Side-chain edits in a minibinder against a bacterial CBS domain-containing protein

The site on this bacterial CBS domain-containing protein poses a problem of covering a largely nonpolar surface that is bordered by charges. Its helices present leucine, phenylalanine, methionine and valine side chains, which a partner can shield from water, beside lysines and glutamates, which are costly to bury unpaired. The binder is a helical minibinder of 69 residues. All structures are models, and the effects on binding are computed estimates that no experiment has tested.

Target sequence: MFLVKNIMTRDVFTLTQTDSLSAARDLMDLARIRHIPIVDGQGNFAGLLTHRDILAAAVSELAGINRRTQDEIEAGIPIREIMQRDVCTVSADMPLKEAAKLLLEEKYGCLPVVSGKKLCGIITEADFLRLTIELMEAVEPED

Starting binder sequence: MRDTLRRFESFADRHMDRLSTEQLEQFYEVLDIFFDAVGEGPEDEEDAEVLAEARSVLRRMERLLRERA

Backbone model:
Amino acid sequence: MFLVKNIMTRDVFTLTQTDSLSAARDLMDLARIRHIPIVDGQGNFAGLLTHRDILAAAVSELAGINRRTQDEIEAGIPIREIMQRDVCTVSADMPLKEAAKLLLEEKYGCLPVVSGKKLCGIITEADFLRLTIELMEAVEPED
Amino acid sequence: MRDTLRRFESFADRHMDRLSTEQLEQFYEVLDIFFDAVGEGPEDEEDAEVLAEARSVLRRMERLLRERA
Repeated sequence: MFLVKNIMTRDVFTLTQTDSLSAARDLMDLARIRHIPIVDGQGNFAGLLTHRDILAAAVSELAGINRRTQDEIEAGIPIREIMQRDVCTVSADMPLKEAAKLLLEEKYGCLPVVSGKKLCGIITEADFLRLTIELMEAVEPED
Repeated sequence: MRDTLRRFESFADRHMDRLSTEQLEQFYEVLDIFFDAVGEGPEDEEDAEVLAEARSVLRRMERLLRERA
């Protein structure tokens, strides 16, 4: 039986509630990610920001705004204004099958993993493919 | 995704009959969860083909597990 900690991504990119929307957009583009866990200065989980949240808040839907003006507006919008606060989280010791049911129900494509209040990692569908590779390598270590 | 799933298909062709029950359970558990997460269908036709082939492999693993139960 696999646990969440057996597959979770531990080295996650995070931002804080006071970081700007433009910083979040830049991070998503540079790291090619669509989910950013939001933490406080203590590393406690505060919320989740998704690419969809940025699009829903999109100043870019306003006609006639040039890119520089859009960047300036987004630089003034703190993440706390648009982040998801009511986010399903899981523990590192949760059975993987239980966590997966939650992942399917929540439609975020991401489950933050917390211990107490501290963010420990995230789970996405990509983590299951990574574990599959590890299982194959255990059978064929020479590959 | 495509590379991993094609590698899995090739791996299964080489090893399926020699995997222990525990190994089969591990692959099945992990990939069954993955396919449930993806199961609303990919937008990309090439992804759909790779997923269908890998899902076929998973069904063979499920059948073997049931036969051993």

Each step applies edits to the template, the best binder so far, and is judged against it. Edited residues always belong to the binder.

Step 1. Phe11Thr + Leu31Val. Phe11, in the first helix, rests on target Met136, Val139 and Glu140, and Leu31, in the second, lies against target Thr132. Computed binding falls sharply, and the template stays. The variant has no reliable pose. Both replacements are smaller and beta-branched, so they probably cover less of the target while favoring a helix less.

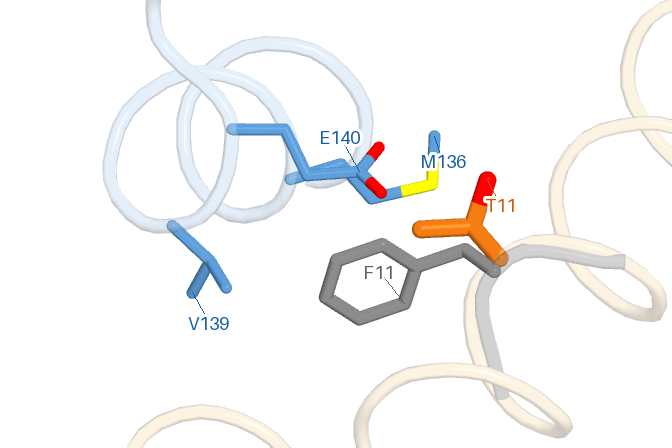
Phe11Thr overlaid on the template pose near target Met136, Val139 and Glu140, with the old side chain gray, the new one orange and target residues blue. These views use one predicted model apiece and draw its polar contacts as dashes; the text follows the consensus of the predictions, so the two can differ.

Step 2. Leu5Ser + Ile33Ala. Leu5, in the first helix, touches target Leu129, while Ile33, in the second, meets target Ala100 and Phe128. The predicted effect is strongly negative, and neither edit is kept. The model cannot place this binder with confidence. Shortening two aliphatic side chains plausibly leaves nonpolar target surface uncovered.

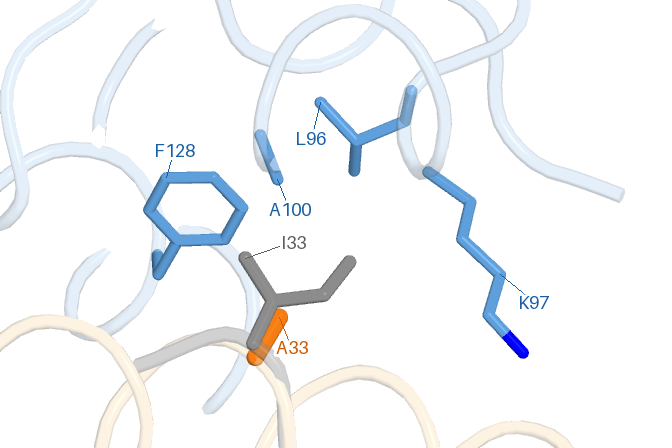
Ile33Ala overlaid on the template pose, with target Leu96, Lys97, Ala100 and Phe128.

Step 3. Gln26Trp + Val30Leu. These positions lie a turn apart in the second helix, Gln26 against target Phe2 and Leu135, and Val30 against target Phe2, Phe128 and Leu131. Computed binding goes down steeply, so the pair is dropped. No dependable arrangement emerges. Enlarging both neighbors may crowd the space beside target Phe2, although either edit could be responsible.

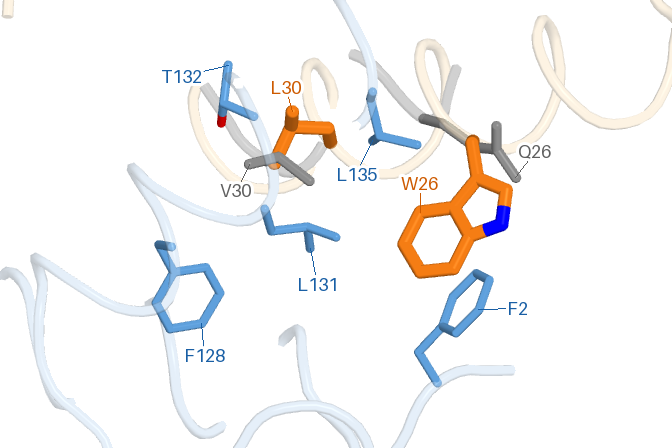
Val30Leu and Gln26Trp with target Phe2, Phe128, Leu131, Thr132 and Leu135.

Step 4. Phe11Ile + Phe27Leu. Phe11 covers target Met136, Val139 and Glu140, and Phe27 reaches from the second helix to target Thr132, Leu135 and Met136. The pair has a large negative predicted effect and is discarded. The docking becomes uncertain. Both replacements remain hydrophobic, which suggests that the size or flat shape of at least one ring matters around target Met136.

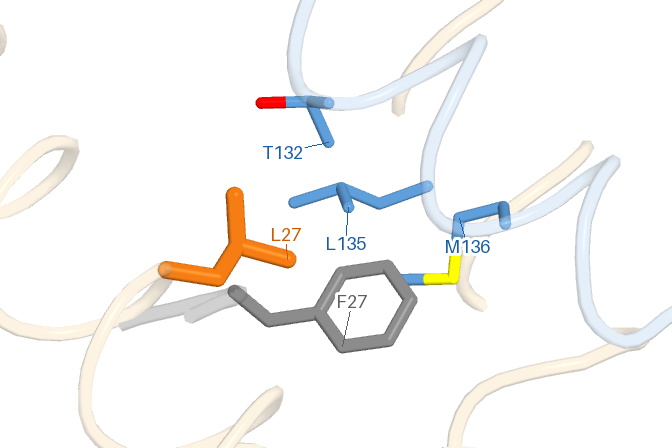
Phe27Leu beside target Thr132, Leu135 and Met136.

Step 5. Met1Tyr + Phe11Met. The binder's N-terminal Met1 lies on target Leu129, and Phe11 on the patch around target Met136. Computed binding drops far below that of the template, which is retained. No trustworthy contacts can be assigned. A flexible methionine may be a poor substitute for a rigid ring at position 11, but the terminal tyrosine could also contribute.

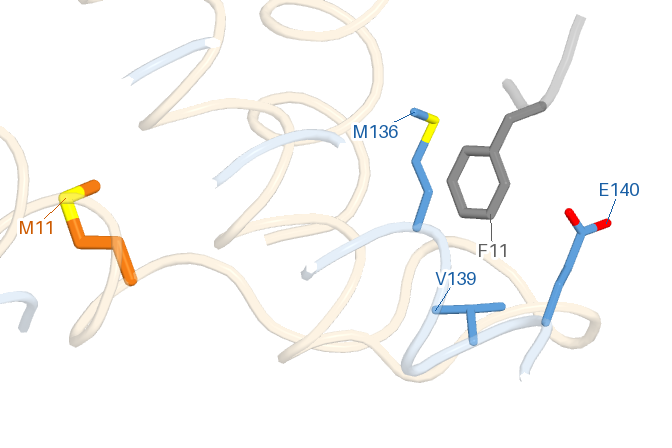
Phe11Met overlaid on the template pose, with target Met136, Val139 and Glu140.

Step 6. Phe11Lys + Phe34Leu. Phe11 contacts target Met136, Val139 and Glu140, while Phe34, in the second helix, contacts target Glu125 and Leu129. The predicted effect is markedly negative, and the template is unchanged. The binder finds no convincing pose. Lysine could in principle pair with target Glu140, but it also brings a charge to a mostly nonpolar patch. Threonine, isoleucine, methionine and lysine at position 11 all accompany large losses, pointing to a need for the ring, though each comes with a second edit.

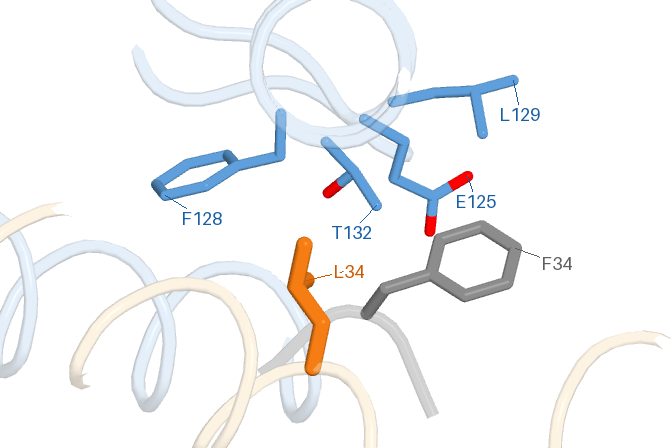
Phe34Leu with target Glu125, Phe128, Leu129 and Thr132.

Step 7. Thr4Ile + Asp36Ser. Thr4, early in the first helix, touches target Leu129 and Ile133, and Asp36, in the second, lies against target Leu104. Computed binding goes up greatly, and this variant becomes the template. The binder settles into a shifted pose, with Ile4 on target Glu125, Leu129 and Thr132 and Ser36 just grazing target Lys97 and Lys101. Binder Met1 leaves target Leu129 for Leu104 and Phe128, and its backbone forms a hydrogen bond to target Glu125. Binder Leu5 and Arg7 lose their contacts with target Leu129 and Met136, respectively. Isoleucine likely suits the leucine surface better than threonine, while removing the carboxylate may free target Leu104 for a nonpolar partner. The two contributions cannot be separated.

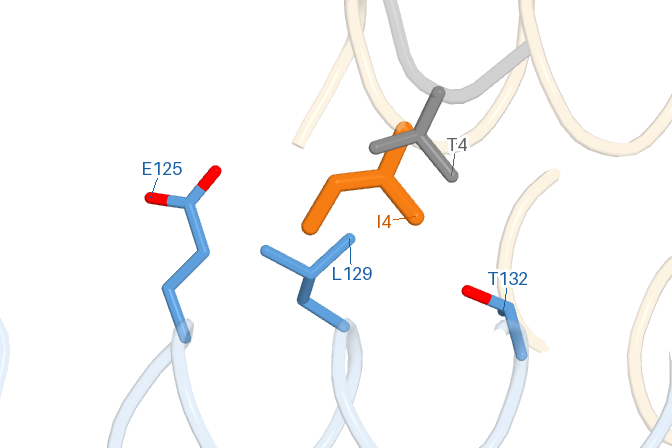
Thr4Ile with target Glu125, Leu129 and Thr132, the old binder overlaid on the new pose.

Step 8. Met16Ala + Asp44Asn. Neither Met16, in the first helix, nor Asp44, in a loop, has a persistent contact with the target. Computed binding goes down by a wide margin, and the edits are set aside. The pose is no longer well defined. Interface contacts do not explain this, and an effect on the binder's own fold is only a possibility.

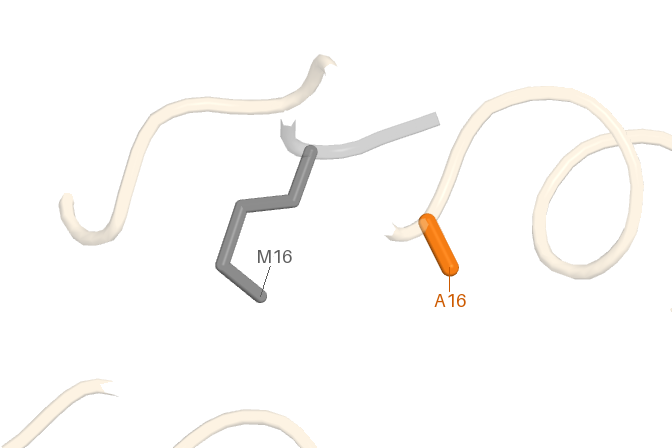
Met16Ala, with no target residue near enough to be drawn.

Step 9. Leu5Phe + Ser10Ala. Both residues belong to the first helix, and neither touches the target consistently in the current template. The predicted effect is heavily negative, so the template stands. The model gives no secure placement, and the contacts again offer no explanation.

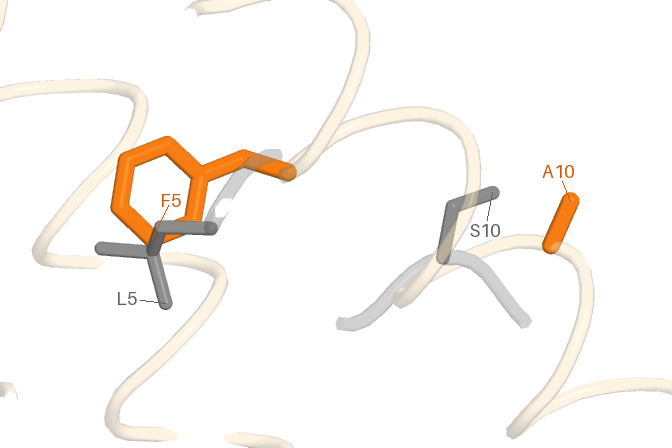
Leu5Phe and Ser10Ala overlaid on the template pose, with no target residue within drawing range.

Step 10. Arg18Leu + Ser36Trp. Arg18, at the end of the first helix, forms hydrogen bonds to the backbone of target Glu140 and Pro141 and touches target Glu142. Ser36 brushes target Lys97 and Lys101. Computed binding declines substantially, and both edits are rejected. The pose shifts, Leu18 makes no lasting contact, and Trp36 lands on target Leu104. Binder Met1 gives up target Leu104, Phe128 and its hydrogen bond to Glu125, returning to Leu129. Binder Ile4 gains target Ile133 and Arg7 regains target Met136, much as in the starting arrangement. Leucine cannot replace the arginine's hydrogen bonds, and tryptophan may compete with binder Met1 for target Leu104.

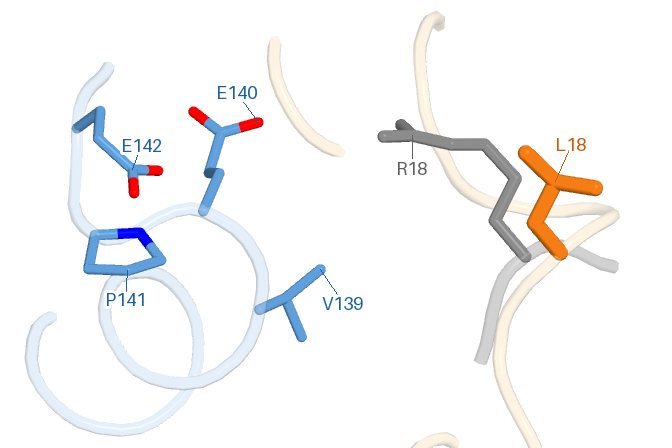
Arg18Leu with target Val139, Glu140, Pro141 and Glu142.

Step 11. Gln23Lys + Val30Asn. In the second helix, Gln23 donates a hydrogen bond to the backbone of target Ala138, and Val30 nestles among target Phe2, Leu131 and Leu135. A large negative effect is predicted, and the template is kept. The complex cannot be modeled with confidence. Asparagine would be costly to bury here, and lysine may not reproduce the glutamine's bond. Together with step 3, this suggests that position 30 prefers a compact nonpolar residue.

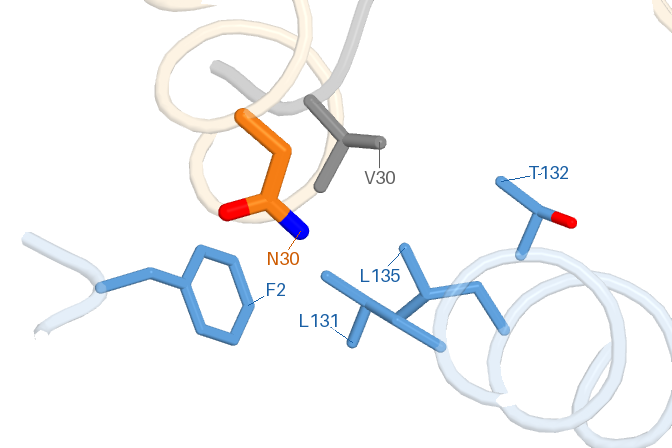
Val30Asn overlaid on the template pose, with target Phe2, Leu131, Thr132 and Leu135.

Step 12. Ile4Val + Arg18Glu. Ile4 spans target Glu125, Leu129 and Thr132, while Arg18 holds the backbone of target Glu140 and Pro141. Computed binding goes far down, and the pair is not adopted. In a shifted pose, Val4 touches target Leu129 and Ile133, as threonine did, and Glu18 has no stable partner. Binder Met1 again retreats to target Leu129, and binder Arg7 meets target Met136 and forms a salt bridge with Glu137. Valine may be too short to hold the template pose. Glutamate, like leucine, lacks the arginine's hydrogen-bond donors, and it may also be repelled by the acidic target tail.

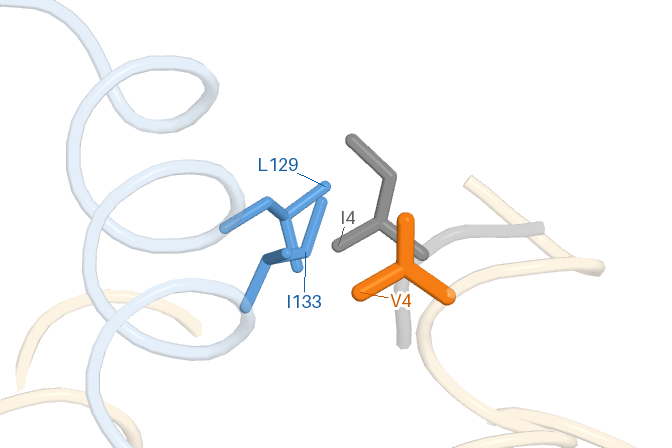
Ile4Val with target Leu129 and Ile133, the old binder overlaid on the new pose.

Step 13. Glu29Tyr + Ala37Ser. In the second helix, Glu29 lies against target Met1 and Phe2 and accepts a hydrogen bond from the Phe2 backbone. Ala37 sits against target Ala100, Lys101 and Leu104. The predicted effect is strongly negative, leaving the template in place. The binder moves, bringing Tyr29 to target Leu96 and Lys97, with a hydrogen bond to the Lys97 backbone, and Ser37 to target Glu125. Binder Met1 loses its hold on target Leu104, Glu125 and Phe128. The new contacts apparently do not compensate for releasing the target's N-terminus, and a hydroxyl may fit the alanine's niche poorly.

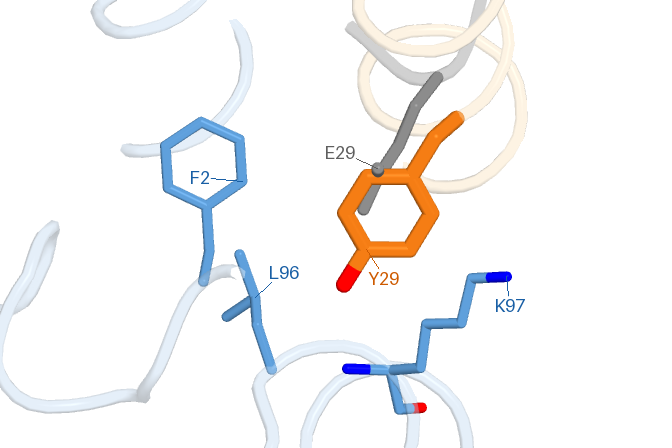
Glu29Tyr with target Phe2, Leu96 and Lys97, the old binder overlaid on the new pose.

Step 14. Glu29Met + Ser36Asp. Glu29 engages target Met1 and Phe2, and Ser36 lightly touches target Lys97 and Lys101. Computed binding falls considerably, and neither edit is carried forward. The pose changes, leaving Met29 without a regular contact and Asp36 back on target Leu104. Binder Met1 returns to target Leu129, and binder Arg14 forms a salt bridge with target Glu140. Both replacements of Glu29 lose the bond to the target's Phe2 backbone, which may help set the pose. Aspartate and tryptophan at position 36 both occupy target Leu104 as binder Met1 leaves it, consistent with competition for that surface.

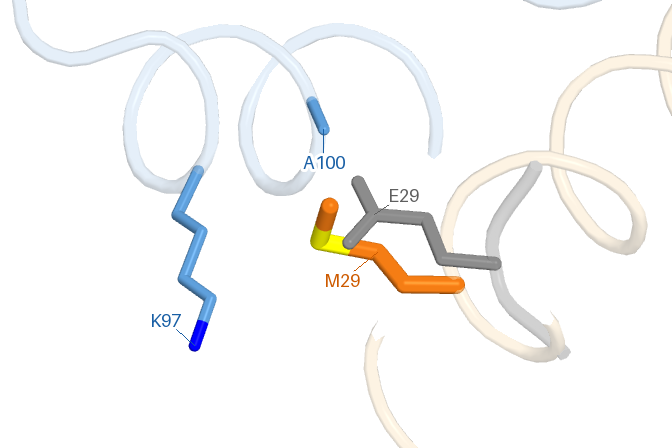
Glu29Met with target Lys97 and Ala100, the old binder overlaid on the new pose.

Step 15. Asp32Tyr + Phe34Pro. Asp32, in the second helix, forms a salt bridge with target Lys97, and Phe34 now rests on target Phe128 and Thr132. The predicted effect is large and negative, so the template remains. No credible pose is obtained. Proline lacks the backbone amide hydrogen that a helix needs and probably distorts this one, while tyrosine removes the lysine's charged partner.

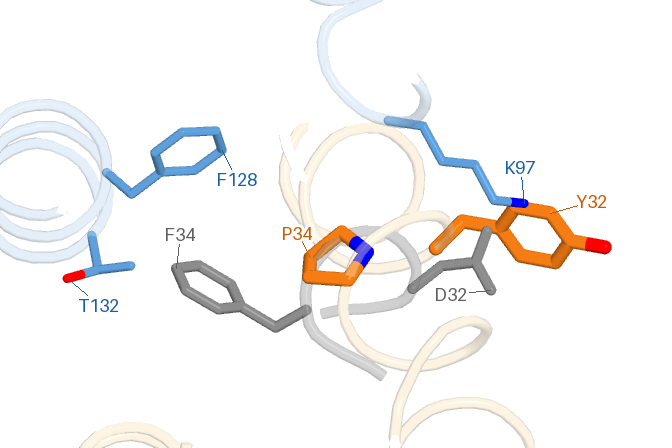
Phe34Pro and Asp32Tyr overlaid on the template pose, with target Lys97, Phe128 and Thr132.

Step 16. Arg14Tyr + Phe34Leu. Arg14, in the first helix, has no sustained target contact in the template, and Phe34 touches target Phe128 and Thr132. Computed binding goes up, and both edits enter the template. Tyr14 also stays clear of the target, while Leu34 keeps only the contact with Phe128, so the contacts do not account for the gain. Leucine, unlike proline, suits a helix and may fit comfortably here, but neither edit can be credited alone. The loss with Phe34Leu in step 6 involves a different template and the accompanying Phe11Lys.

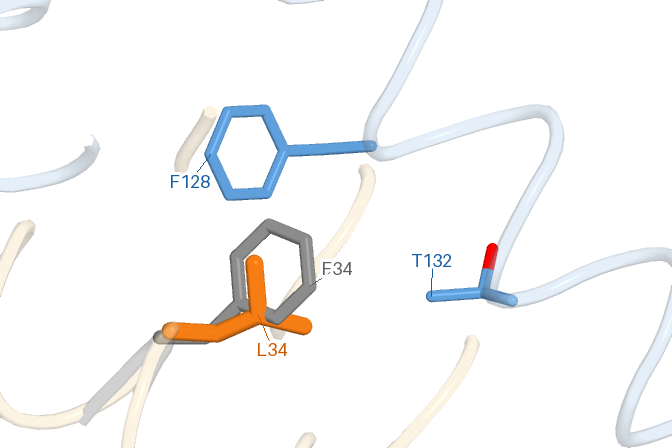
Phe34Leu beside target Phe128 and Thr132.

The best design overall comes from step 16. It carries Thr4Ile + Arg14Tyr + Phe34Leu + Asp36Ser, has a confidently modeled interface, and is predicted to bind far better than the starting binder.

Final binder sequence: MRDILRRFESFADYHMDRLSTEQLEQFYEVLDILFSAVGEGPEDEEDAEVLAEARSVLRRMERLLRERA

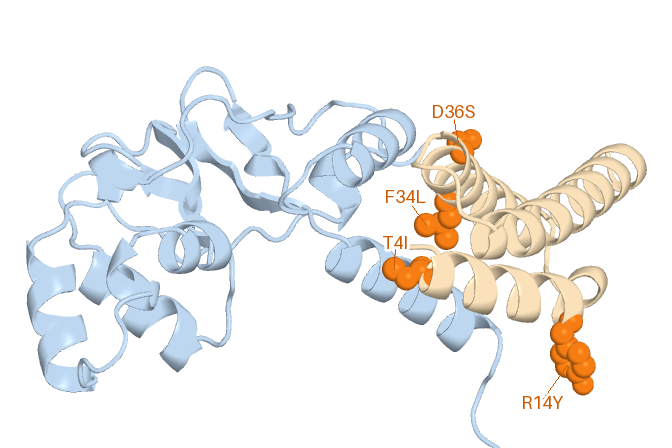
The final complex, with the target pale blue, the binder pale orange and side chains that differ from the start as orange spheres.

For this target, the predictions favor a continuous nonpolar face on the binder, although the paired edits make each positional preference an inference. Aromatic rings at binder positions 8, 11 and 27 together cover target Thr132, Leu135, Met136 and Val139. A compact valine at 30 fits among target Phe2, Leu131 and Leu135. Isoleucine at 33 meets target Leu96 and Lys97, leucine at 34 meets target Phe128, and alanine at 37 meets target Ala100 and Leu104. Isoleucine at 4 and a small, neutral residue at 36 accompany the preferred pose, in which binder Met1 covers target Leu104 and Phe128 and bonds through its backbone to target Glu125.

At the rim, the models favor polar partners: binder Glu29 for the backbone of target Phe2, and binder Asp32 and Glu40 for target Lys97 and Lys101, although Glu40 also lies near the like-charged target Glu105. Binder Arg18 appears worth retaining, even though its bonds to the target's tail are not among the final design's contacts. The predictions argue against nonaromatic residues at 11, larger or polar residues at 30, bulk or negative charge at 36, and proline within the second helix. They also advise care at positions away from the target, where edits can still cause large losses in computed binding.